# Designing a nanobody against a bacterial nucleotidyltransferase family protein

The target is a bacterial nucleotidyltransferase family protein: MTNEQLKTEADLIIHRAGLPELFGAYARWFIGGSYSYDLMCWRDLDVYVLDPEHDLKHCFDVSYEVTKRLAAKKARFTNNLGGKPNGLYWGIKLGDERQGAWKLDLWFLDTAAYEQHEQYSAEMRRRLRPETRSVILEIKEAYWRRREYRDTITGDLIYRAVLDQGVCSVADFELVAHD

The starting nanobody, numbered sequentially along its chain, is: QVQLVESGGGLVQPGGSLRLSCAASGSTISKNINGWYRQAPGKQRELVAHISSSGITFYADSVKGRFTISRDNAKNTVYLQMNSLKPEDTAVYYCNEMKEDSPVLNIDELLKLVSWGQGTQVTVSS

A model of the two together, with the target as the first chain:
């Protein structure tokens, strides 16, 4: 699927889950990751919520509504307070994402961690050019179904290889990634 | 089975206004999530606005304060009021509909059942 098709589907997921309704009580929230800088190649949404108070019951109540509204197959809570990023995490899977099911990552972050993710998205939007976007998408399409993806090969690693190191093909990336 | 027919597009000068209509048949809009999307030549289709079954609205930043989504349940019609139009608003505008309270075992299959209109052209030029 193209980035355009994935973003249209993502917007429908955002509506179906009622994210604007659910997160309206928070001071700030945004959709980050490849959605925010137009590098989508698989069904993945990263949601970041500014929540320095970390009211556990309220975060559970909101995440329960998302899980219910999407008829999610799995939901996983991780208390990451004191870690990186500093916050509460909810992983919501609508099925097997390598088989094309949607995965949502909900992060309820402290101020510093929230601003770091916001800044990362802004930097990516600023740095990307049509040429580098095309190369990144080509590499991501070659890797996103592989077992090593999100293990030893990450989106960030691919982005840095292209934007910082001048990688211009899948073959070039394979040489750099094995070093 | 569900049919969505957009109307109200046309040519308008910058600063002008248009009201788009999306008439639904084969469904009841009060039980659905309705949205407006647009696609300019050579660009990606993008969300403009949506309204939930409970009436909660959402707007893209580029149109917030200028556009208003609403619906008339008696007419089974969704509207997009577009004010202070800019050349950047030039696009084909599509409405869509997604069932909100369907007893769906798999949301991915529900996304495949989203109904789309055929679109209406909006052109903003002097």
């Amino acid at each position: 699927m193209t980035n355009e098709q994935l973003k249209t589907e993502a917007d429908l997921i955002i509506h179906r889950a009622g994210l604007p309704e659910l997160f309206g009580a928070y001071a700030r929230w945004f959709i980050g990751g490849s959605y925010s800088y137009d590098l989508m190649c698989w069904r993945d949404l990263d949601v970041y919520v500014l929540d320095p108070e970390h009211d556990l019951k309220h975060c559970f109540d909101v995440s329960y509504e998302v899980t219910k509204r999407l008829a999610a197959k799995k939901a996983r809570f991780t208390n990451n307070l004191g870690g990186k990023p500093n916050g509460l995490y909810w992983g919501i899977k609508l099925g097997d994402e390598r088989q094309g099911a949607w995965k949502l990552d909900l992060w309820f972050l402290d101020t510093a961690a929230y601003e770091q993710h916001e800044q990362y998205s802004a930097e990516m939007r600023r740095r990307l050019r049509p040429e580098t976007r095309s190369v990144i998408l080509e590499i991501k399409e070659a890797y996103w179904r592989r077992r090593e993806y999100r293990d030893t090969i990450t989106g960030d690693l691919i982005y840095r290889a292209v934007l910082d190191q001048g990688v211009c093909s899948v073959a070039d990336f394979e040489l750099v990634a094995h070093d | 089975q569900v049919q969505l027919v957009e109307s109200g597009g046309g040519l308008v000068q910058p600063g002008g206004s248009l009201r788009l209509s999306c008439a639904a048949s084969g469904s009841t809009i009060s039980k659905n999530i309705n949205g407006w999307y647009r696609q300019a030549p050579g660009k990606q289709r993008e969300l403009v606005a949506h309204i939930s079954s409970s009436g909660i609205t959402f707007y893209a930043d580029s149109v917030k304060g200028r556009f208003t989504i609403s619906r008339d349940n008696a007419k089974n019609t969704v509207y997009l009021q577009m004010n202070s139009l800019k050349p950047e608003d030039t696009a084909v505008y599509y409405c869509n509909e997604m069932k909100e309270d369907s007893p769906v075992l798999n949301i991915d299959e529900l996304l495949k059942l989203v109904s789309w209109g055929q679109g209406t052209q909006v052109t903003v030029s002097s």

All structures and binding outcomes described here are computed, and none has been measured in an experiment.

## The CDRs around the target's Leu12, His15 and Arg16

The first candidate carries N96Y, at the base of CDR3, and is predicted to impair binding. The binder's Asn96 only grazes the target's Leu12, and with tyrosine there the complex cannot be placed with confidence. The likely reading is that this spot has too little room for an aromatic ring. The starting design remains the current lead.

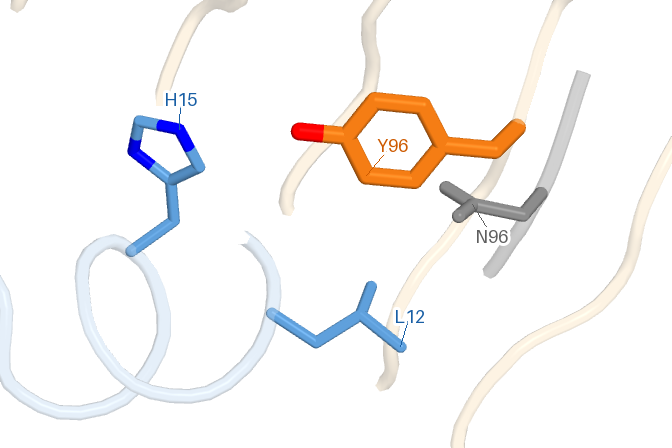
N96Y is shown near the target's Leu12 and His15, with the old side chain in gray, the new one in orange and target residues in blue. Here and below, any dashes link polar atoms that lie close in one sampled model; the text counts only contacts that most of the models share.

With F58L, in CDR2, predicted binding is essentially unchanged. The binder's Phe58 lies against the target's Pro20 and Trp29, whereas the smaller leucine keeps only Pro20. The ring's contact with Trp29 therefore seems to contribute little. With nothing gained, the mutation is set aside.

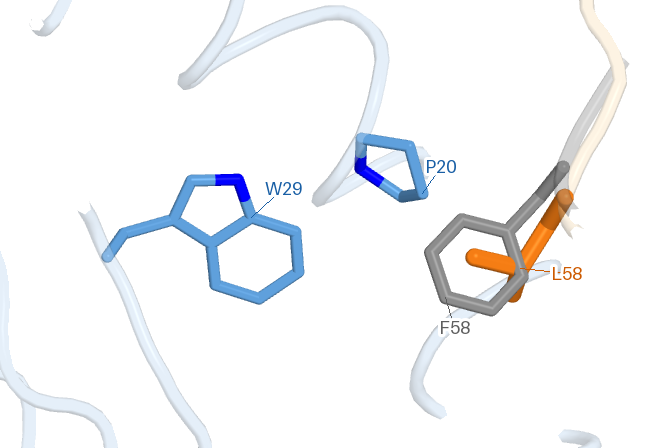
F58L is shown with the target's Pro20 and Trp29.

Pairing K99S with S102F, both in CDR3, also leaves expected binding about where it was. Each position skims the target's Arg16 before and after mutation, so neither the lost charge nor the added ring shows up as a new interaction. Further along the loop, the binder's Ile107 comes to rest on the target's Ile13, without a net benefit. The current lead stays as it is.

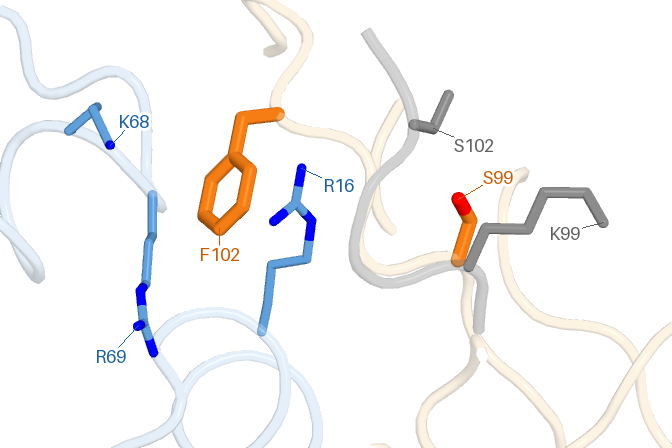
S102F and K99S are shown near the target's Arg16, Lys68 and Arg69, with the old binder laid onto the new pose.

The next candidate combines F58D in CDR2 with L105F in CDR3 and is expected to be a stronger binder. Asp58 gives up the target's Trp29, keeps Pro20 and adds a hydrogen bond to His15, whose imidazole is a natural partner for a carboxylate. Phe105 brushes the target's Ala71, as the leucine did, and now Leu94 too. The binder's framework residue Arg45 also settles against the target's Glu4. The hydrogen bond is an appealing explanation, but the mutations arrive together and neither can take the credit alone. Both go forward in what is now the current lead.

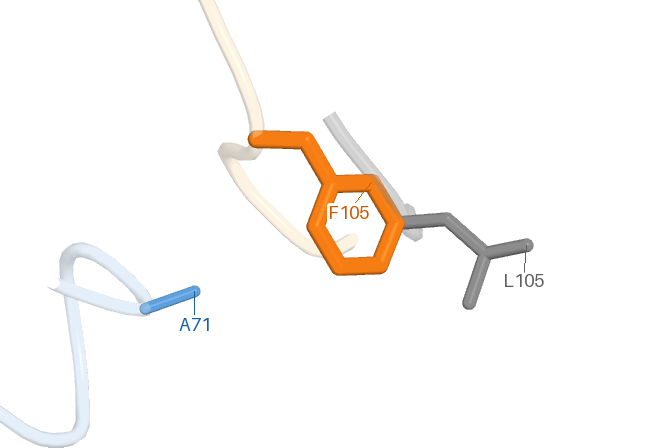
L105F is shown beside the target's Ala71, with the old binder laid onto the new pose.

I33V in CDR1, together with D58N in CDR2, is predicted to impair binding severely. In the current lead, Ile33 leans on the target's His15 and Arg16, while Asp58 hydrogen-bonds to His15 and touches Pro20. The candidate has no reliable docking arrangement. Removing a methyl group and a charge looks conservative, but both changes fall beside the same histidine and may undermine that patch. Their separate effects are unknown, and neither is kept.

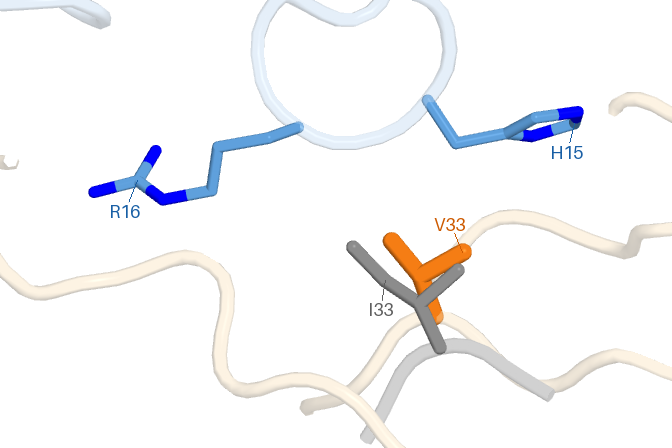
I33V is shown with the target's His15 and Arg16.

Introducing E100M into CDR3 gives what is expected to be a weaker binder. Glu100 makes a backbone hydrogen bond with the target's Arg16, and methionine merely rests against that residue. Since the bond involves the main chain, the effect is probably indirect: the glutamate may help position the loop, and its negative charge suits the neighborhood of an arginine. Glu100 is retained.

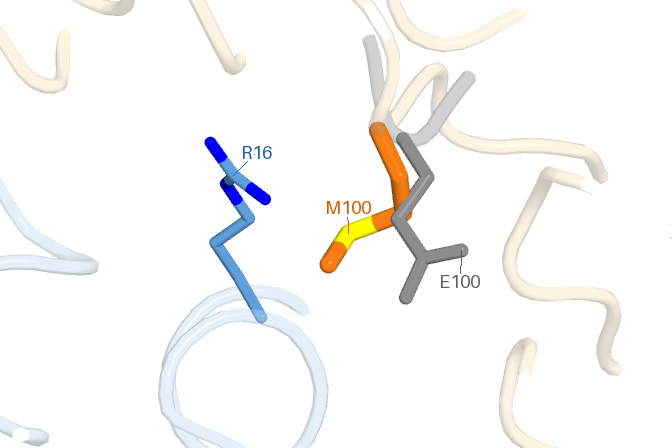
E100M is shown next to the target's Arg16.

## CDR3 along the target's Glu9, Leu12 and Ile13

The CDR3 pair P103Q and L111Y is predicted to impair binding. Pro103 has no persistent contact with the target, and glutamine makes only glancing ones with Arg16, Lys68 and Ala71. Tyr111 preserves the leucine's contact with the target's Glu9 and adds a hydrogen bond to it. These additions do not explain the result. Losing proline may loosen the loop, or tyrosine may fit less comfortably, but the candidate cannot distinguish the two and is dropped.

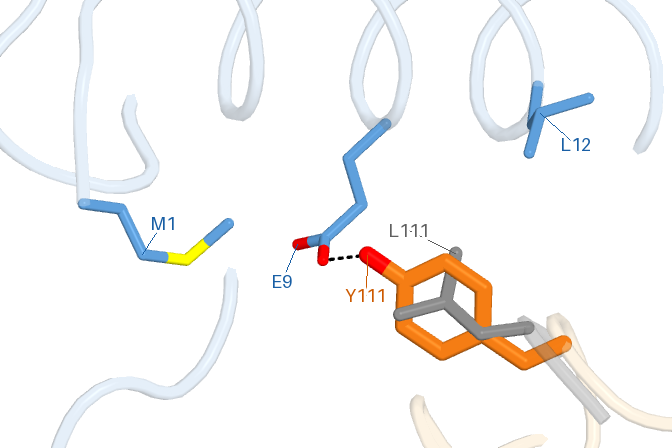
L111Y is shown among the target's Met1, Glu9 and Leu12.

A candidate with L111V alone is expected to be a much weaker binder. Leu111 lies against the target's Glu9, while valine, a carbon shorter, has no lasting contact with the target. Hydrophobic character is evidently insufficient, and the side chain seems to need enough reach as well. The current lead keeps its leucine.

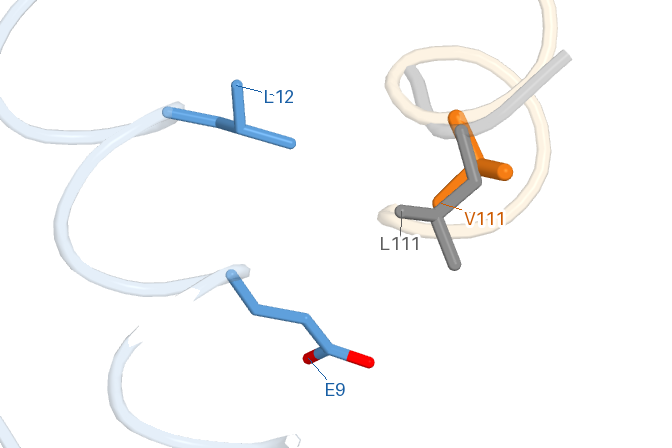
L111V is shown with the target's Glu9 and Leu12.

At the same position, L111E is predicted to impair binding sharply. The leucine's contact with the target's Glu9 gives way to a complex with no dependable pose. Glutamate has the length that valine lacks, but it would bring a negative charge up to another carboxylate, and repulsion is a plausible cause. Leu111 stays, apparently offering both reach and a neutral surface.

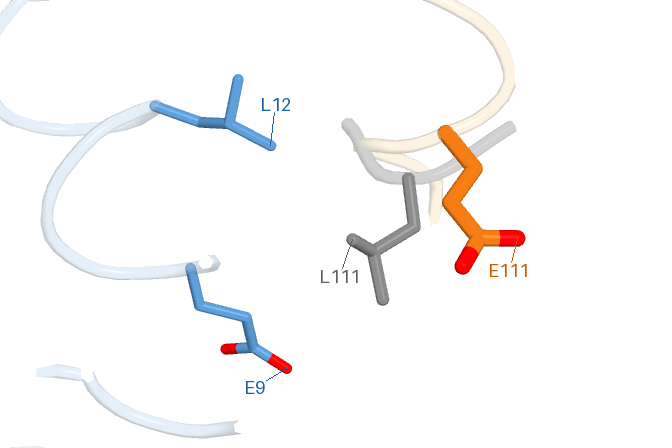
L111E is shown with the target's Glu9 and Leu12.

V114G, near the end of CDR3, yields a candidate expected to be a far weaker binder. Val114 sits against the target's Leu12, an exposed hydrophobic residue on the helix, and with glycine the binding geometry becomes uncertain. Removing the side chain uncovers that surface and makes the backbone more flexible, either of which could matter. The valine is kept.

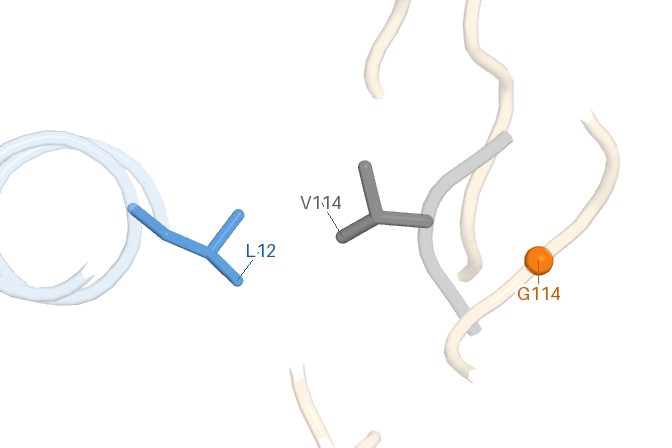
V114G is shown beside the target's Leu12.

Changing the binder's Leu110 to its isomer, L110I, is predicted to impair binding. Leucine contacts the target's Leu12, whereas isoleucine contacts Ile13 instead. The two side chains have the same volume, which points to shape: branching next to the backbone may direct the side chain away from Leu12 or disturb this stretch of CDR3. The mutation is not adopted.

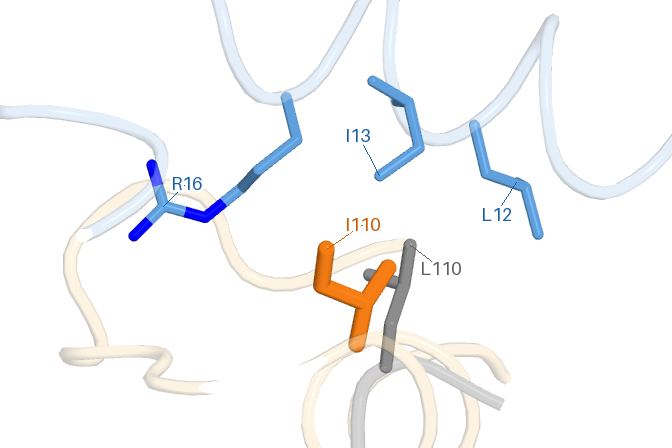
L110I is shown with the target's Leu12, Ile13 and Arg16.

Trimming another CDR3 leucine, L113A, is predicted to improve binding. Neither leucine nor alanine at this position keeps a regular contact with the target. The difference appears elsewhere, as the binder's Val104 comes up against the target's Ile13 and Leu70. Presumably the smaller side chain lets the loop settle differently, bringing Val104 onto that hydrophobic patch. This candidate becomes the current lead.

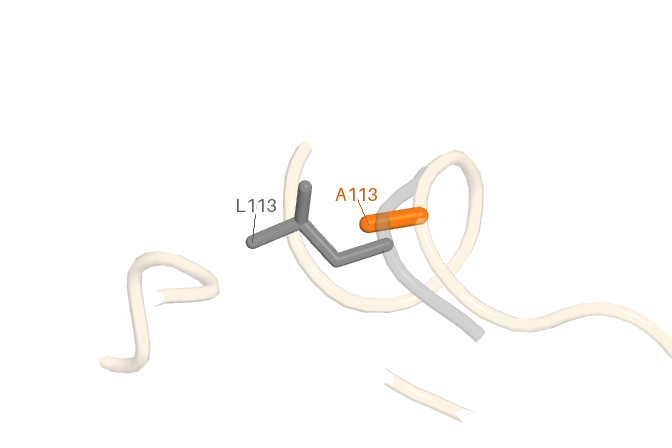
L113A is shown with no target residue close enough to be drawn.

## CDR2 near the target's Glu21, and CDR3 near Ile13 and Arg16

With I56Y in CDR2, the candidate is expected to be a stronger binder. Ile56 touches the target's Glu21. Tyrosine keeps that contact, extends over Pro20 and hydrogen-bonds to the proline's backbone. An aromatic ring is a good partner for a proline ring, and the hydroxyl offers polar chemistry that isoleucine lacks. The binder's Ser54 also gains a hydrogen bond to the target's Glu21, and its Val104 now reaches Arg16, so the benefit may extend beyond the mutated site. Tyr56 joins the current lead.

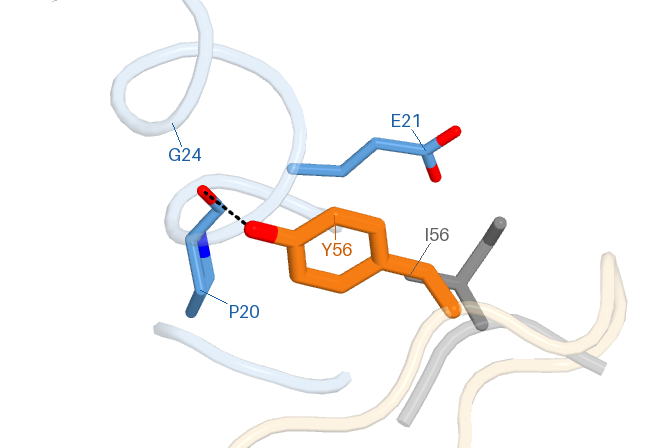
I56Y is shown with the target's Pro20, Glu21 and Gly24.

I107Y, in CDR3, is predicted to impair binding greatly. Ile107 fits against the target's Glu9 and Ile13. Tyrosine keeps Glu9 but leaves Ile13, reaching toward Met1 and Arg43 instead. The binder also loses its contacts from Arg45 to the target's Glu4 and from Leu111 to Glu9. The ring seems too large for the isoleucine's place and may push neighboring parts of the binder off the helix. Ile107 is retained.

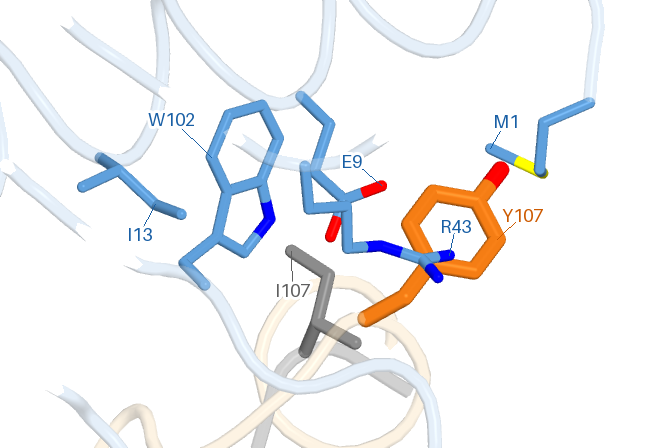
I107Y is shown among the target's Met1, Glu9, Ile13, Arg43 and Trp102.

A candidate joining S52D in CDR2 to L110I in CDR3 is expected to be a much weaker binder. In the current lead, Ser52 lies at the fringe of the target's Glu21, and Leu110 spans Leu12 and Ile13. After mutation, no trustworthy arrangement of the complex emerges. L110I was already unfavorable in an earlier lead, and aspartate could add repulsion from Glu21, though S52D is never tested alone. Both are discarded.

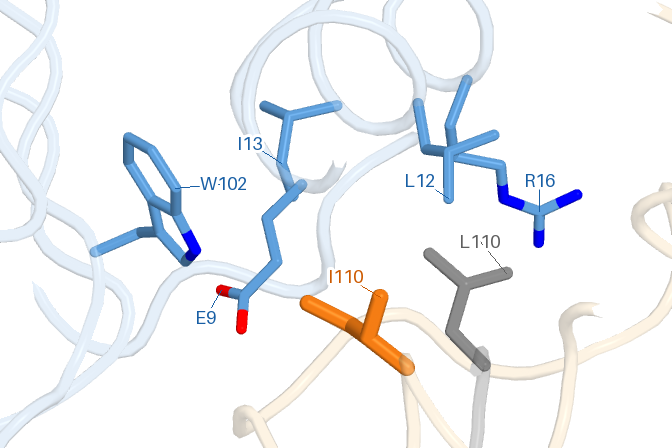
L110I is shown with the target's Glu9, Leu12, Ile13, Arg16 and Trp102.

K99R, in CDR3, makes no appreciable difference to predicted binding. Like lysine, arginine has only a marginal contact with the target's Arg16. Together with the earlier candidate containing serine here, this suggests that the side chain has little role at the interface. The current lead keeps Lys99.

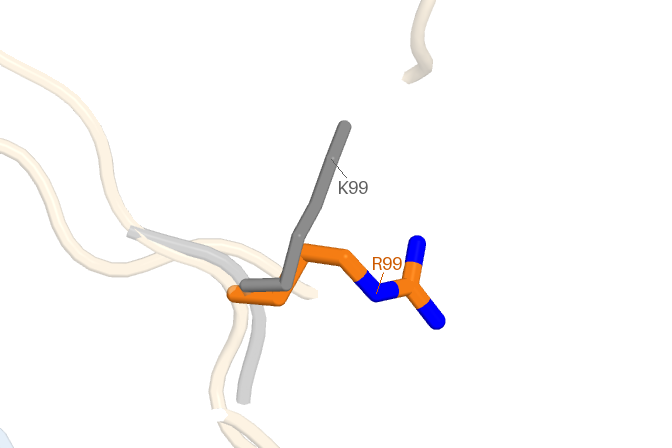
K99R is shown with no target residue near enough to appear.

Shortening Leu110 by L110V is predicted to impair binding. Valine gives up the target's Leu12 and Ile13 and meets Arg16 instead. The binder's Glu100 loses its backbone hydrogen bond with Arg16, and its Arg45 loses both a backbone hydrogen bond and close contact with the target's Glu4. Valine and isoleucine each branch next to the backbone and each lose Leu12, suggesting that leucine's shape is what seats this part of the loop. Leu110 stays.

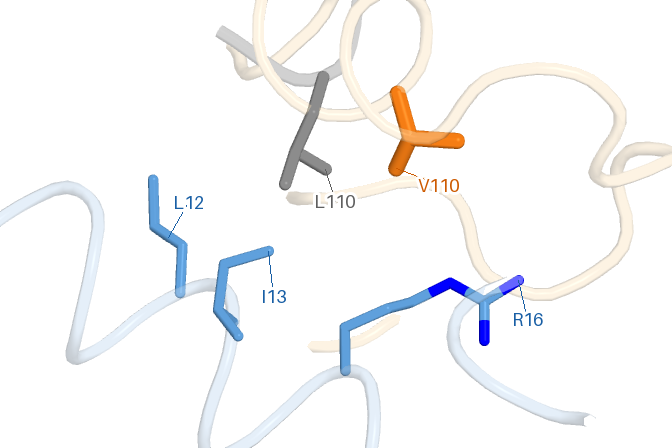
L110V is shown with the target's Leu12, Ile13 and Arg16.

## The whole interface

The best design carries I56Y, F58D, L105F and L113A. Its complex is modelled with confidence, and it is expected to be a much stronger binder than the starting nanobody.

Its sequence is: QVQLVESGGGLVQPGGSLRLSCAASGSTISKNINGWYRQAPGKQRELVAHISSSGYTDYADSVKGRFTISRDNAKNTVYLQMNSLKPEDTAVYYCNEMKEDSPVFNIDELLKAVSWGQGTQVTVSS

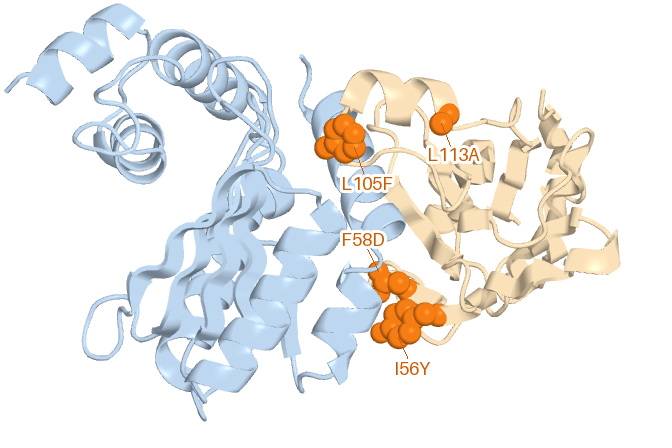
The whole final complex is shown with the target in pale blue, the binder in pale orange and the side chains that differ from the start as orange spheres.

The predictions favor a binder that covers the target's N-terminal helix with closely fitted aliphatic side chains. In CDR3, Ile107 and Leu111 lie against the target's Glu9, Leu110 spans Leu12 and Ile13, and Val114 and Met98 also cover Leu12. The binder's Val104 reaches across to the target's Ile13, Arg16 and Leu70, apparently helped by a small residue at position 113, while Phe105 rests on Ala71.

The framework supports the early turns of that helix, although it was never varied. Its Gln44 and Arg45 engage the target's Asn3 and Glu4, Trp116 covers Thr8, and Tyr37 and Leu47 meet Asp11.

From the target's His15 to Glu21, the predictions favor hydrogen bonding alongside packing. The binder's Asp58 bonds to His15, which its His50 flanks. Glu100 and Ser102 hold the target's Arg16 through backbone hydrogen bonds, with Ile33 alongside. Tyrosine suits binder position 56, where it covers the target's Pro20 and bonds to its backbone, while Ser54 bonds to Glu21.

The predictions argue against tyrosine at binder positions 96 and 107, methionine at 100, isoleucine or valine at 110, valine or glutamate at 111, and glycine at 114. The pairing of I33V with D58N is also disfavored, and an acid at position 52 is suspect, while position 99 appears tolerant. Overall, the favored binder keeps its aliphatic fit along the helix and places hydrogen-bonding groups around the target's His15, Arg16, Pro20 and Glu21.